# Fitting a minibinder to a winged helix-turn-helix regulator

A helical surface that mixes hydrocarbon with charge poses a double problem: a binder must cover the nonpolar side chains without stranding the charged ones away from water. Such a surface was presented by a winged helix-turn-helix transcriptional regulator from Chitinophaga pinensis, and the binder had 63 residues, forming two helices and a connecting loop. All structures and binding outcomes here were computed, not measured.

Target sequence: MHHPILAKYSHKVILPQNTFRATLKLHNFMQLKNCTMDELFKGVADPVRREILALLRLQPLNVNQINEHFNEISRQAVSKHLQFLEESGWIKIYQAGRERYGYLNKAAFYAFKEWLDGYLQWGERSLENDHGVFVEEAAYKQGHH

Starting binder: SKEELKKILKRKIKFLETLSEFIEELFASGKDESDEEDKEFKEIYKKAQRVIEFFKKALKKLN

This is the structural model for those sequences.
């Protein structure tokens, strides 16, 4: 059974249909790809968190070690930033003795690369195919959310 | 809707610009590790610029 919105669009006037159908396909593709990347973006939207990530690129660090790089941010605030970065997917945290260490999650960068590759592949098919674009199912089938 | 798609494209462009600048700054930090990671970050940055260009073209067509 066809989706009612798609069936509705198949009855539109022809001249705007090519532009409208391409726009709709792009919108649907962006919605399909969007869920993981919104969390990653929220993670890096804050300049403090970006600076923390730059520190963690060099080596794993605990809260005290990270806090040494900031003059006006409390240790508690650094800890909350680390939790936010972990929840958004940018870092992993492990326990070593009584200390918790954060380190970069390289999977976040590969997820971003894969997301970009999806759009580049979609764009290449759109340019080669004048009929517009079909929905990309790669993120769907991978089960990532 | 056309207007909703414009908003989404503008937001994605800003997101990509912010994130790609962040990634560029990461490999400008003077890291002493292998060139392999620097190459991966450079490739990600270049891909981001291509997607930004694609979104800007799509946005232009919606105007």

Each mutant was built from the working design, the best binder up to that point, and compared with it.

## 1. K47E and F55Y

In the binder's second helix, Lys47 formed a salt bridge with target Asp117, and Phe55 lay against target Met30 and Tyr119. Placed in the working design, K47E and F55Y shifted predicted binding very unfavorably. No reliable complex emerged. Glutamate may have repelled Asp117, or the added hydroxyl may have suited its surroundings poorly.

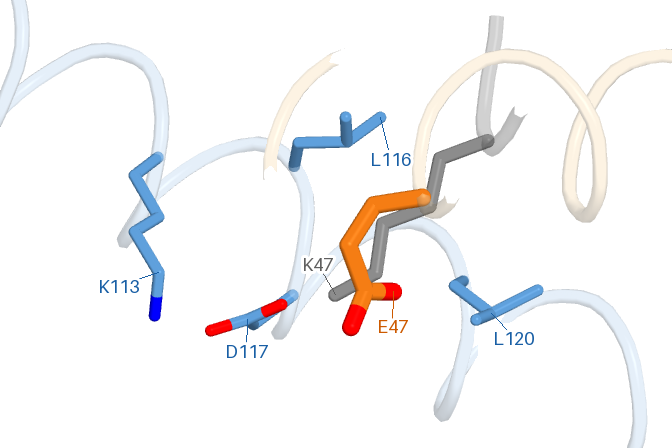
K47E near target Lys113, Leu116, Asp117 and Leu120, with the old side chain gray, the new one orange and the target blue. These views use one predicted model apiece and draw its polar contacts as dashes; the text goes by what most predictions agree on, which may be fewer bonds.

## 2. L19M, E33Y and V51L

Binder Leu19, in the first helix, touched target Trp90 and Phe112; Glu33, in the loop, had no regular partner; Val51 met target Leu116, Tyr119 and Leu120. Given these mutations, predicted binding stayed level, and they were dropped. Methionine kept both partners, tyrosine reached target Arg57, and leucine added target Trp115. Contacts lost elsewhere may have offset these additions.

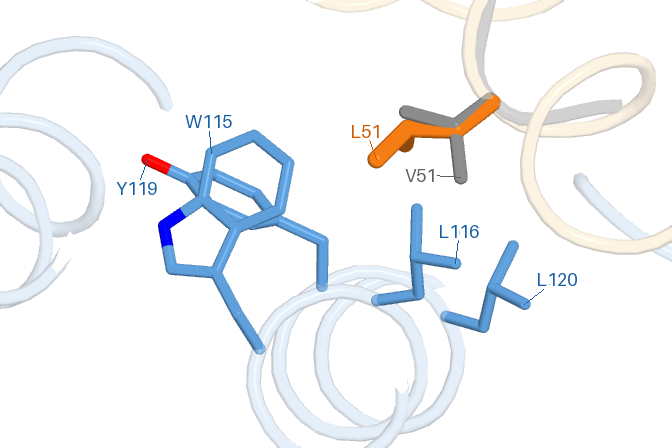
V51L among target Trp115, Leu116, Tyr119 and Leu120, with the old binder overlaid on the new pose.

## 3. K31H and F54Y

The binder's loop held Lys31 beside the like-charged target Arg57, while Phe54 rested on target Trp122 and Gly123. The predicted outcome against the working design was a wash, and neither mutation was kept. Histidine left the interface, and tyrosine met target Leu120, Gly123, Glu124 and Leu127. Removing the apparent repulsion brought no evident benefit.

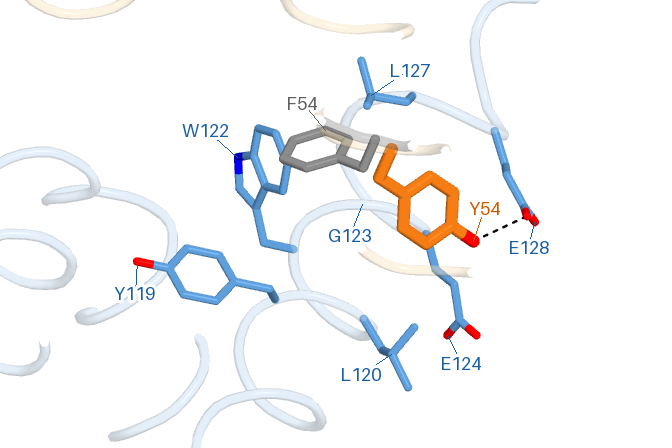
F54Y near target Leu120, Trp122, Gly123, Glu124 and Leu127.

## 4. F22D and E37K

Binder Phe22 sat against target Val44, Arg50 and Leu53, and binder Glu37 paired with target Lys106. The two mutations moved predicted binding sharply for the worse. The model found no dependable placement. Either could have been responsible: aspartate put charge on a largely nonpolar patch, and lysine replaced an attraction with a likely repulsion.

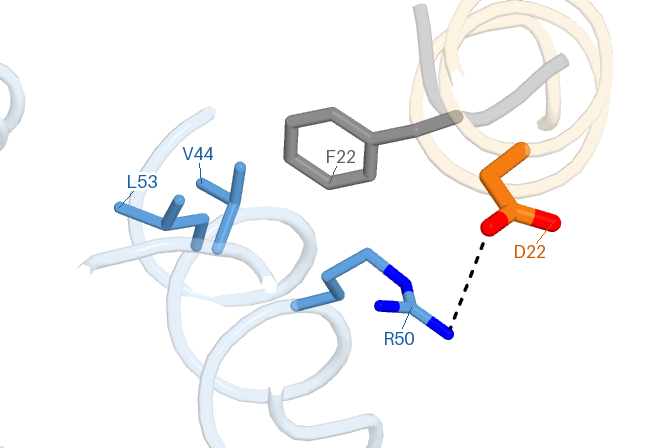
F22D with target Val44, Arg50 and Leu53.

## 5. K12A and F15E

On the binder's first helix, Lys12 hydrogen-bonded to target Asn34, and Phe15 touched target Met37, Phe41 and Trp115. Modelled binding held steady, so the working design stood. Alanine made no lasting contact, while glutamate retained Phe41 and approached the like-charged target Asp38. The contacts do not explain this tolerance.

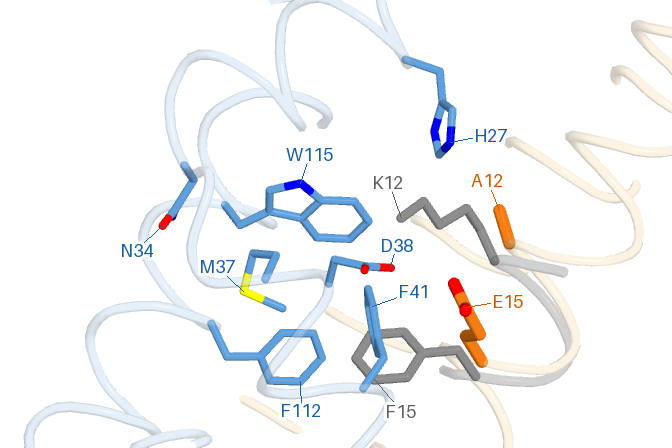
F15E and K12A near target Asn34, Met37, Asp38, Phe41 and Trp115.

## 6. K31Q and V51Y

Binder Lys31 bordered target Arg57, and Val51 nestled among target Leu116, Tyr119 and Leu120. The computed outcome was a heavy loss, with no trustworthy pose. Since Lys31 had been replaceable and leucine had fitted at 51, the likelier cause was tyrosine's bulky, polar-tipped ring.

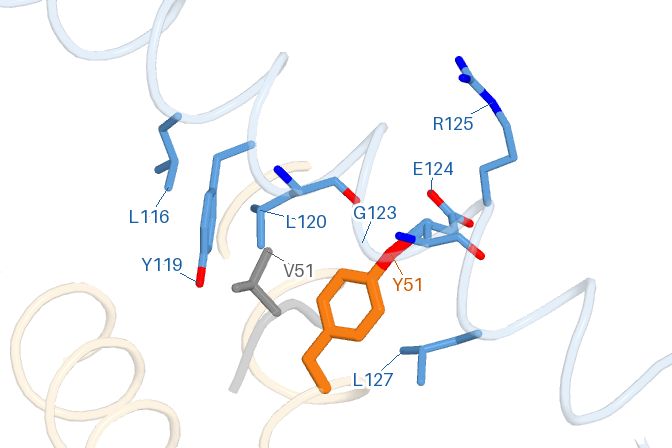
V51Y with target Leu116, Tyr119 and Leu120.

## 7. F41M and F54L

Two rings on the binder's second helix were replaced: Phe41, against target Arg57 and Phe109, and Phe54, against target Trp122 and Gly123. The mutations left predicted binding where it was and were not retained. Methionine kept Phe109, and leucine only grazed target Tyr119. Neither ring seemed essential in this setting.

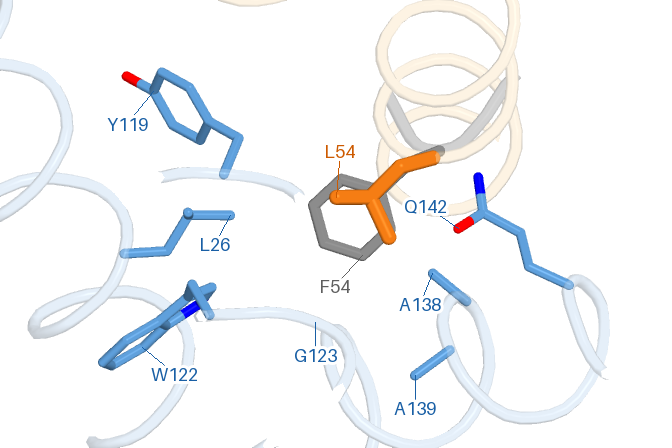
F54L near target Tyr119, Trp122 and Gly123.

## 8. I8T and F15L

Binder Ile8 leaned on target His27, and Phe15 on target Met37, Phe41 and Trp115. With both made smaller, predicted binding stayed level, and the working design was unchanged. Threonine lost His27, and leucine kept only Phe41. As in mutant 5, this stretch of the first helix appeared forgiving.

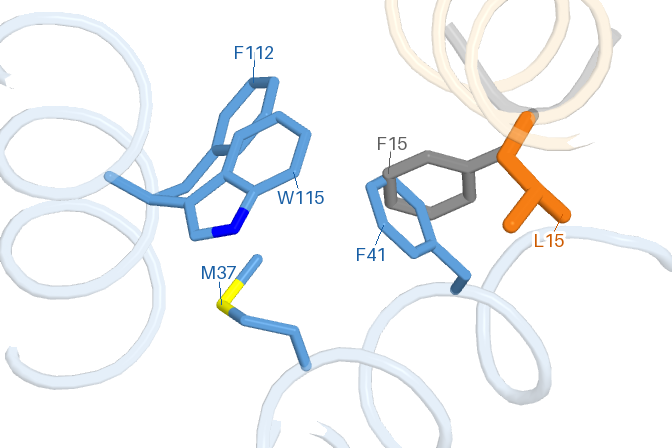
F15L with target Met37, Phe41, Phe112 and Trp115.

## 9. A48L and L62R

Binder Ala48 touched target Leu116, and Leu62, near the binder's C-terminus, touched target Thr23. Relative to the working design, the predicted result was a large loss. The binder shifted: leucine still met only Leu116, arginine found no stable partner, and binder Leu5 and Leu16 lost contacts. Poor fit at 48 or lost hydrophobic contact at 62 could have been the cause.

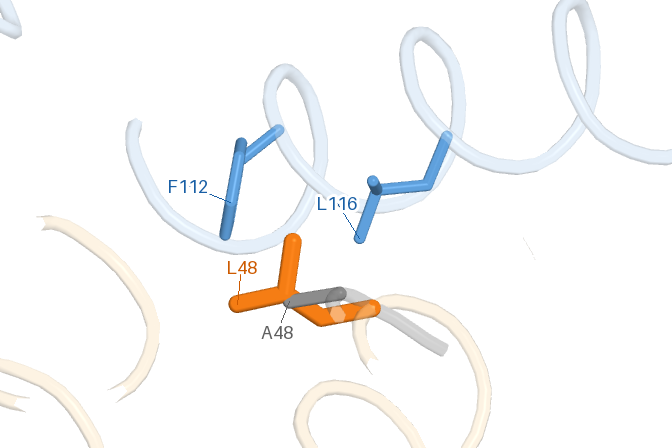
A48L beside target Phe112 and Leu116.

## 10. E25K and A48I

Glu25, on the binder's first helix, had no consistent partner, and Ala48 touched only target Leu116. E25K and A48I shifted predicted binding favorably, and this mutant became the working design.

Lysine formed a salt bridge with target Glu51, and isoleucine spanned target Phe112 and Leu116. The binder resettled, again losing contacts at Leu5 and Leu16, but gaining salt bridges from its Asp35 and Glu37 to target Arg57 and from its Glu43 to target Lys113. Isoleucine, branching nearer the backbone, may have filled space that leucine had not, though its effect cannot be separated from the lysine's.

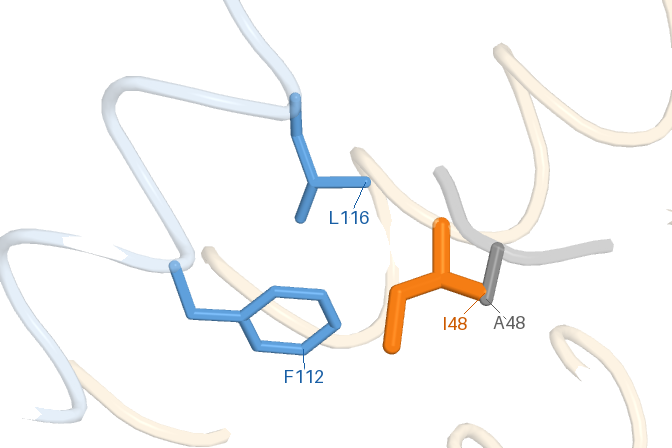
A48I beside target Phe112 and Leu116.

## 11. F22L and R50K

Binder Phe22 still met target Val44, Arg50 and Leu53, while the binder's own Arg50 lay on target Leu120. Predicted binding held level, and the mutations were set aside. Leucine kept target Arg50 and Leu53, and lysine kept Leu120. Both substitutions preserved chemical character, which probably sufficed.

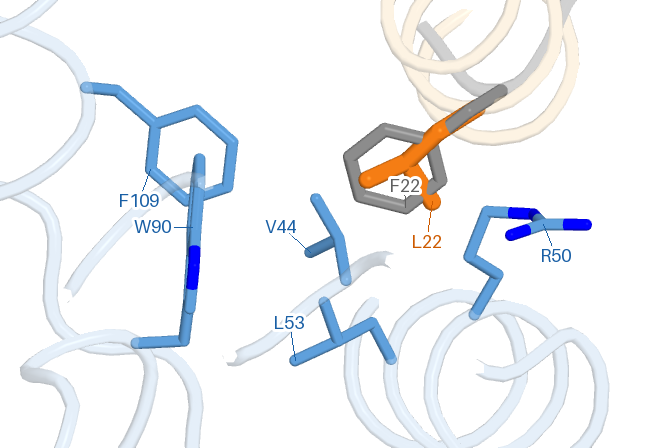
F22L near target Val44, Arg50 and Leu53.

## 12. F22Y and K61R

Binder Phe22 occupied that same patch, and Lys61 brushed target Leu127 and Glu128. The modelled outcome was a steep loss. The pose moved, tyrosine retained only target Arg50, and arginine remained peripheral. Taken with the aspartate and leucine mutants, this suggested that position 22 preferred pure hydrocarbon, although K61R may have contributed.

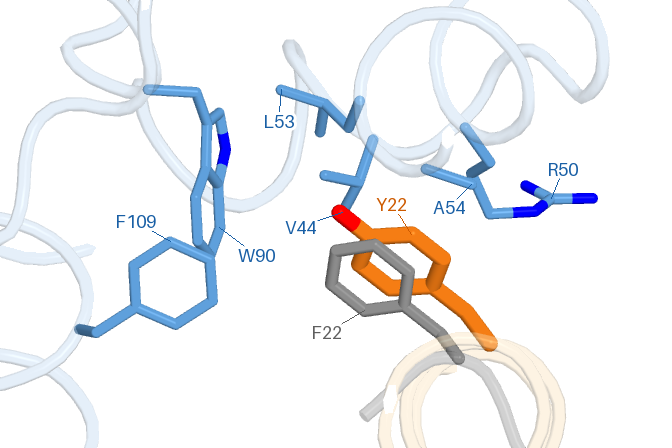
F22Y near target Val44, Arg50, Leu53 and Ala54.

## 13. T18N, F55Y and K61R

Binder Thr18 skimmed target Arg50, Phe55 rested on target Tyr119, and Lys61 brushed target Leu127 and Glu128. Together the mutations shifted predicted binding very unfavorably. Tyrosine hydrogen-bonded to Tyr119, and the other two stayed marginal, but the binder moved and its Leu16, Leu19 and Ile23 lost hydrophobic contacts. One hydrogen bond apparently could not compensate. F55Y and K61R had each now featured in two large predicted losses, though never alone.

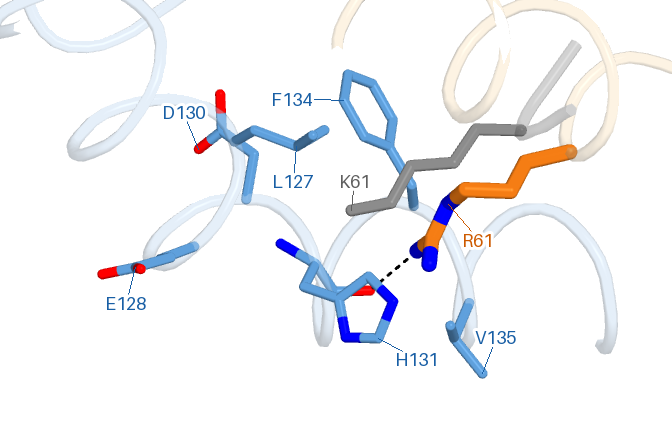
K61R near target Leu127, Glu128 and Asp130.

## 14. L26W and K47Q

Binder Leu26 fitted among target Ala54, Arg57 and Phe109, its backbone hydrogen-bonded to Arg57, and Lys47 bridged to target Asp117. Given these mutations, predicted binding dropped steeply. No credible complex was obtained. Tryptophan may have been too large, and glutamine, like glutamate earlier, could not supply a positive charge for Asp117.

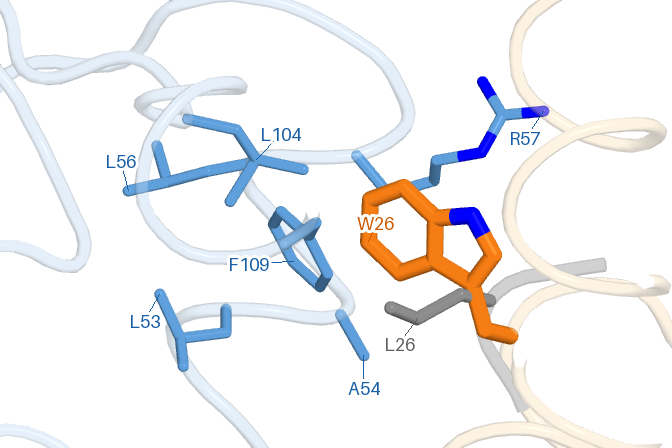
L26W near target Ala54, Arg57 and Phe109, with the mutant overlaid on the earlier design's pose.

## 15. F54L and A58K

Binder Phe54 now lay on target Glu124 and Leu127, and Ala58 lightly touched target Leu127 and Val135. The predicted outcome was a severe loss. Leucine met target Leu120, Gly123 and Leu127, while lysine only skirted target Ser126 and Phe134. F54L had been tolerated in mutant 7, so suspicion fell on the lysine, although the ring may have mattered more in the newer pose.

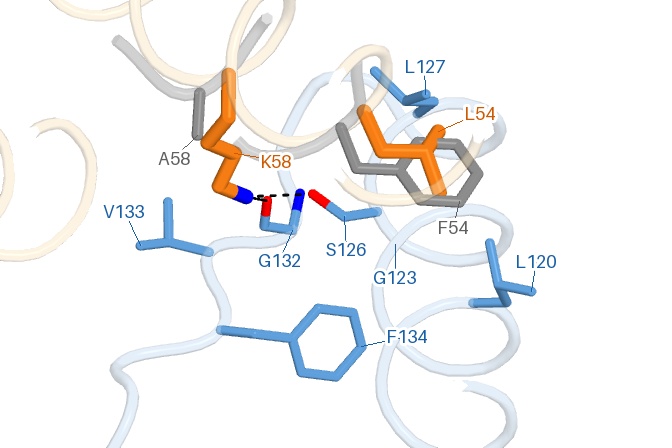
F54L and A58K near target Leu120, Gly123, Ser126, Leu127 and Phe134.

## 16. L19V and L62Y

Binder Leu19 now reached target Phe41, Val44 and Phe112, whereas Leu62 scarcely met target Val135. The mutations moved predicted binding strongly in the unfavorable direction. Valine kept only Phe112, and tyrosine made no persistent contact. Valine was probably too short where leucine and methionine had served, though a cost from replacing Leu62 remained possible.

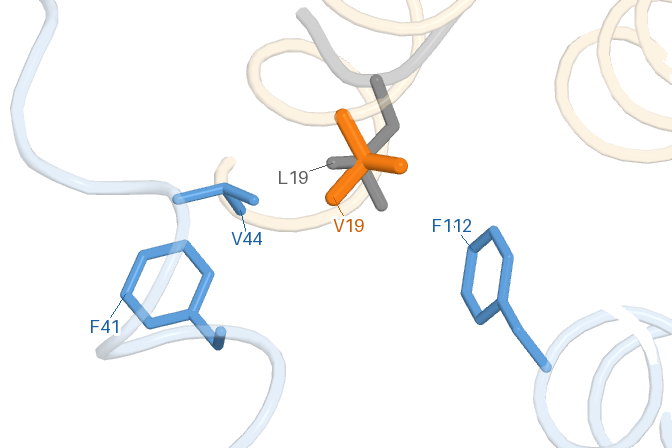
L19V with target Phe41, Val44 and Phe112.

## 17. L5F, L19M and D38N

Binder Leu5 touched only target Val135, Leu19 met target Phe41, Val44 and Phe112, and binder Asp38 formed a salt bridge with target Arg57. Given the three mutations, predicted binding rose, and all were carried forward.

In a shifted pose, phenylalanine covered target Thr23, Leu26, His27 and Met30. Methionine held Val44 and Phe112, and asparagine hydrogen-bonded to Arg57. The broad ring plausibly anchored the start of the first helix, but no mutant isolated its contribution.

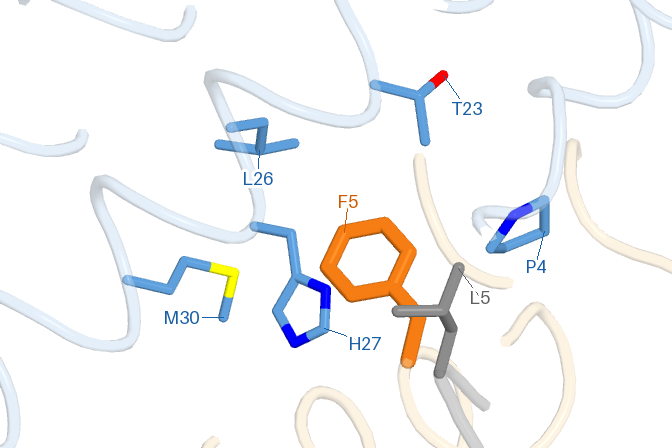
L5F against target Thr23, Leu26, His27 and Met30, with the old binder overlaid on the new pose.

## The resulting design

Mutant 17, carrying L5F, L19M, E25K, D38N and A48I, was the best overall. Its interface was modelled with confidence, and its predicted binding was far better than the starting binder's.

Final binder: SKEEFKKILKRKIKFLETMSEFIEKLFASGKDESDEENKEFKEIYKKIQRVIEFFKKALKKLN

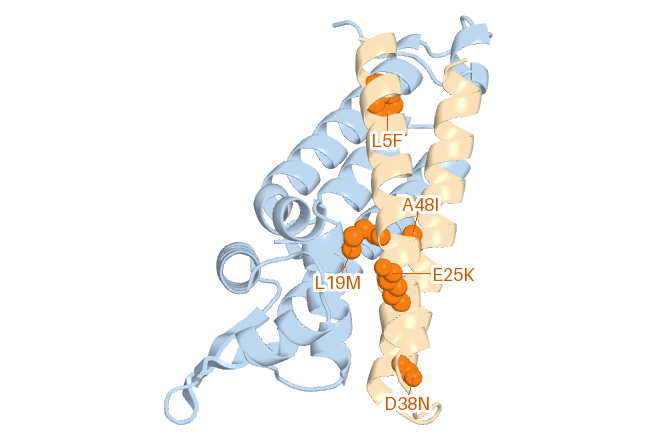
The whole final complex, with the target pale blue, the binder pale orange and side chains that differ from the start as orange spheres.

## What the target wants

The predictions favored a long hydrophobic interface spread over both binder helices. On the first, this meant an aromatic ring at 5 against target Thr23 to Met30, leucine or methionine at 19 against target Val44 and Phe112, phenylalanine or leucine at 22 against target Leu53, and leucine at 26 beside target Phe109. On the second, it meant isoleucine at 48 and valine or leucine at 51 around target Leu116, with phenylalanine at 55 against target Tyr119.

Around this core, the favored designs matched the target's charges: binder Lys47 with target Asp117, Glu37 with target Lys106, Glu43 with target Lys113, and Asp35, Glu37 and Asn38 with target Arg57. Lys25 accompanied a predicted gain, though its salt bridge was not among the final contacts. Binder positions 8, 12 and 15 tolerated change.

Because mutations always came in groups, the cautions are inferences. The predictions argued against polar groups at binder positions 22 and 55, large rings at 26 and 51, a shorter side chain at 19, changes at 58, 61 and 62, and removal of the charges facing target Lys106 and Asp117.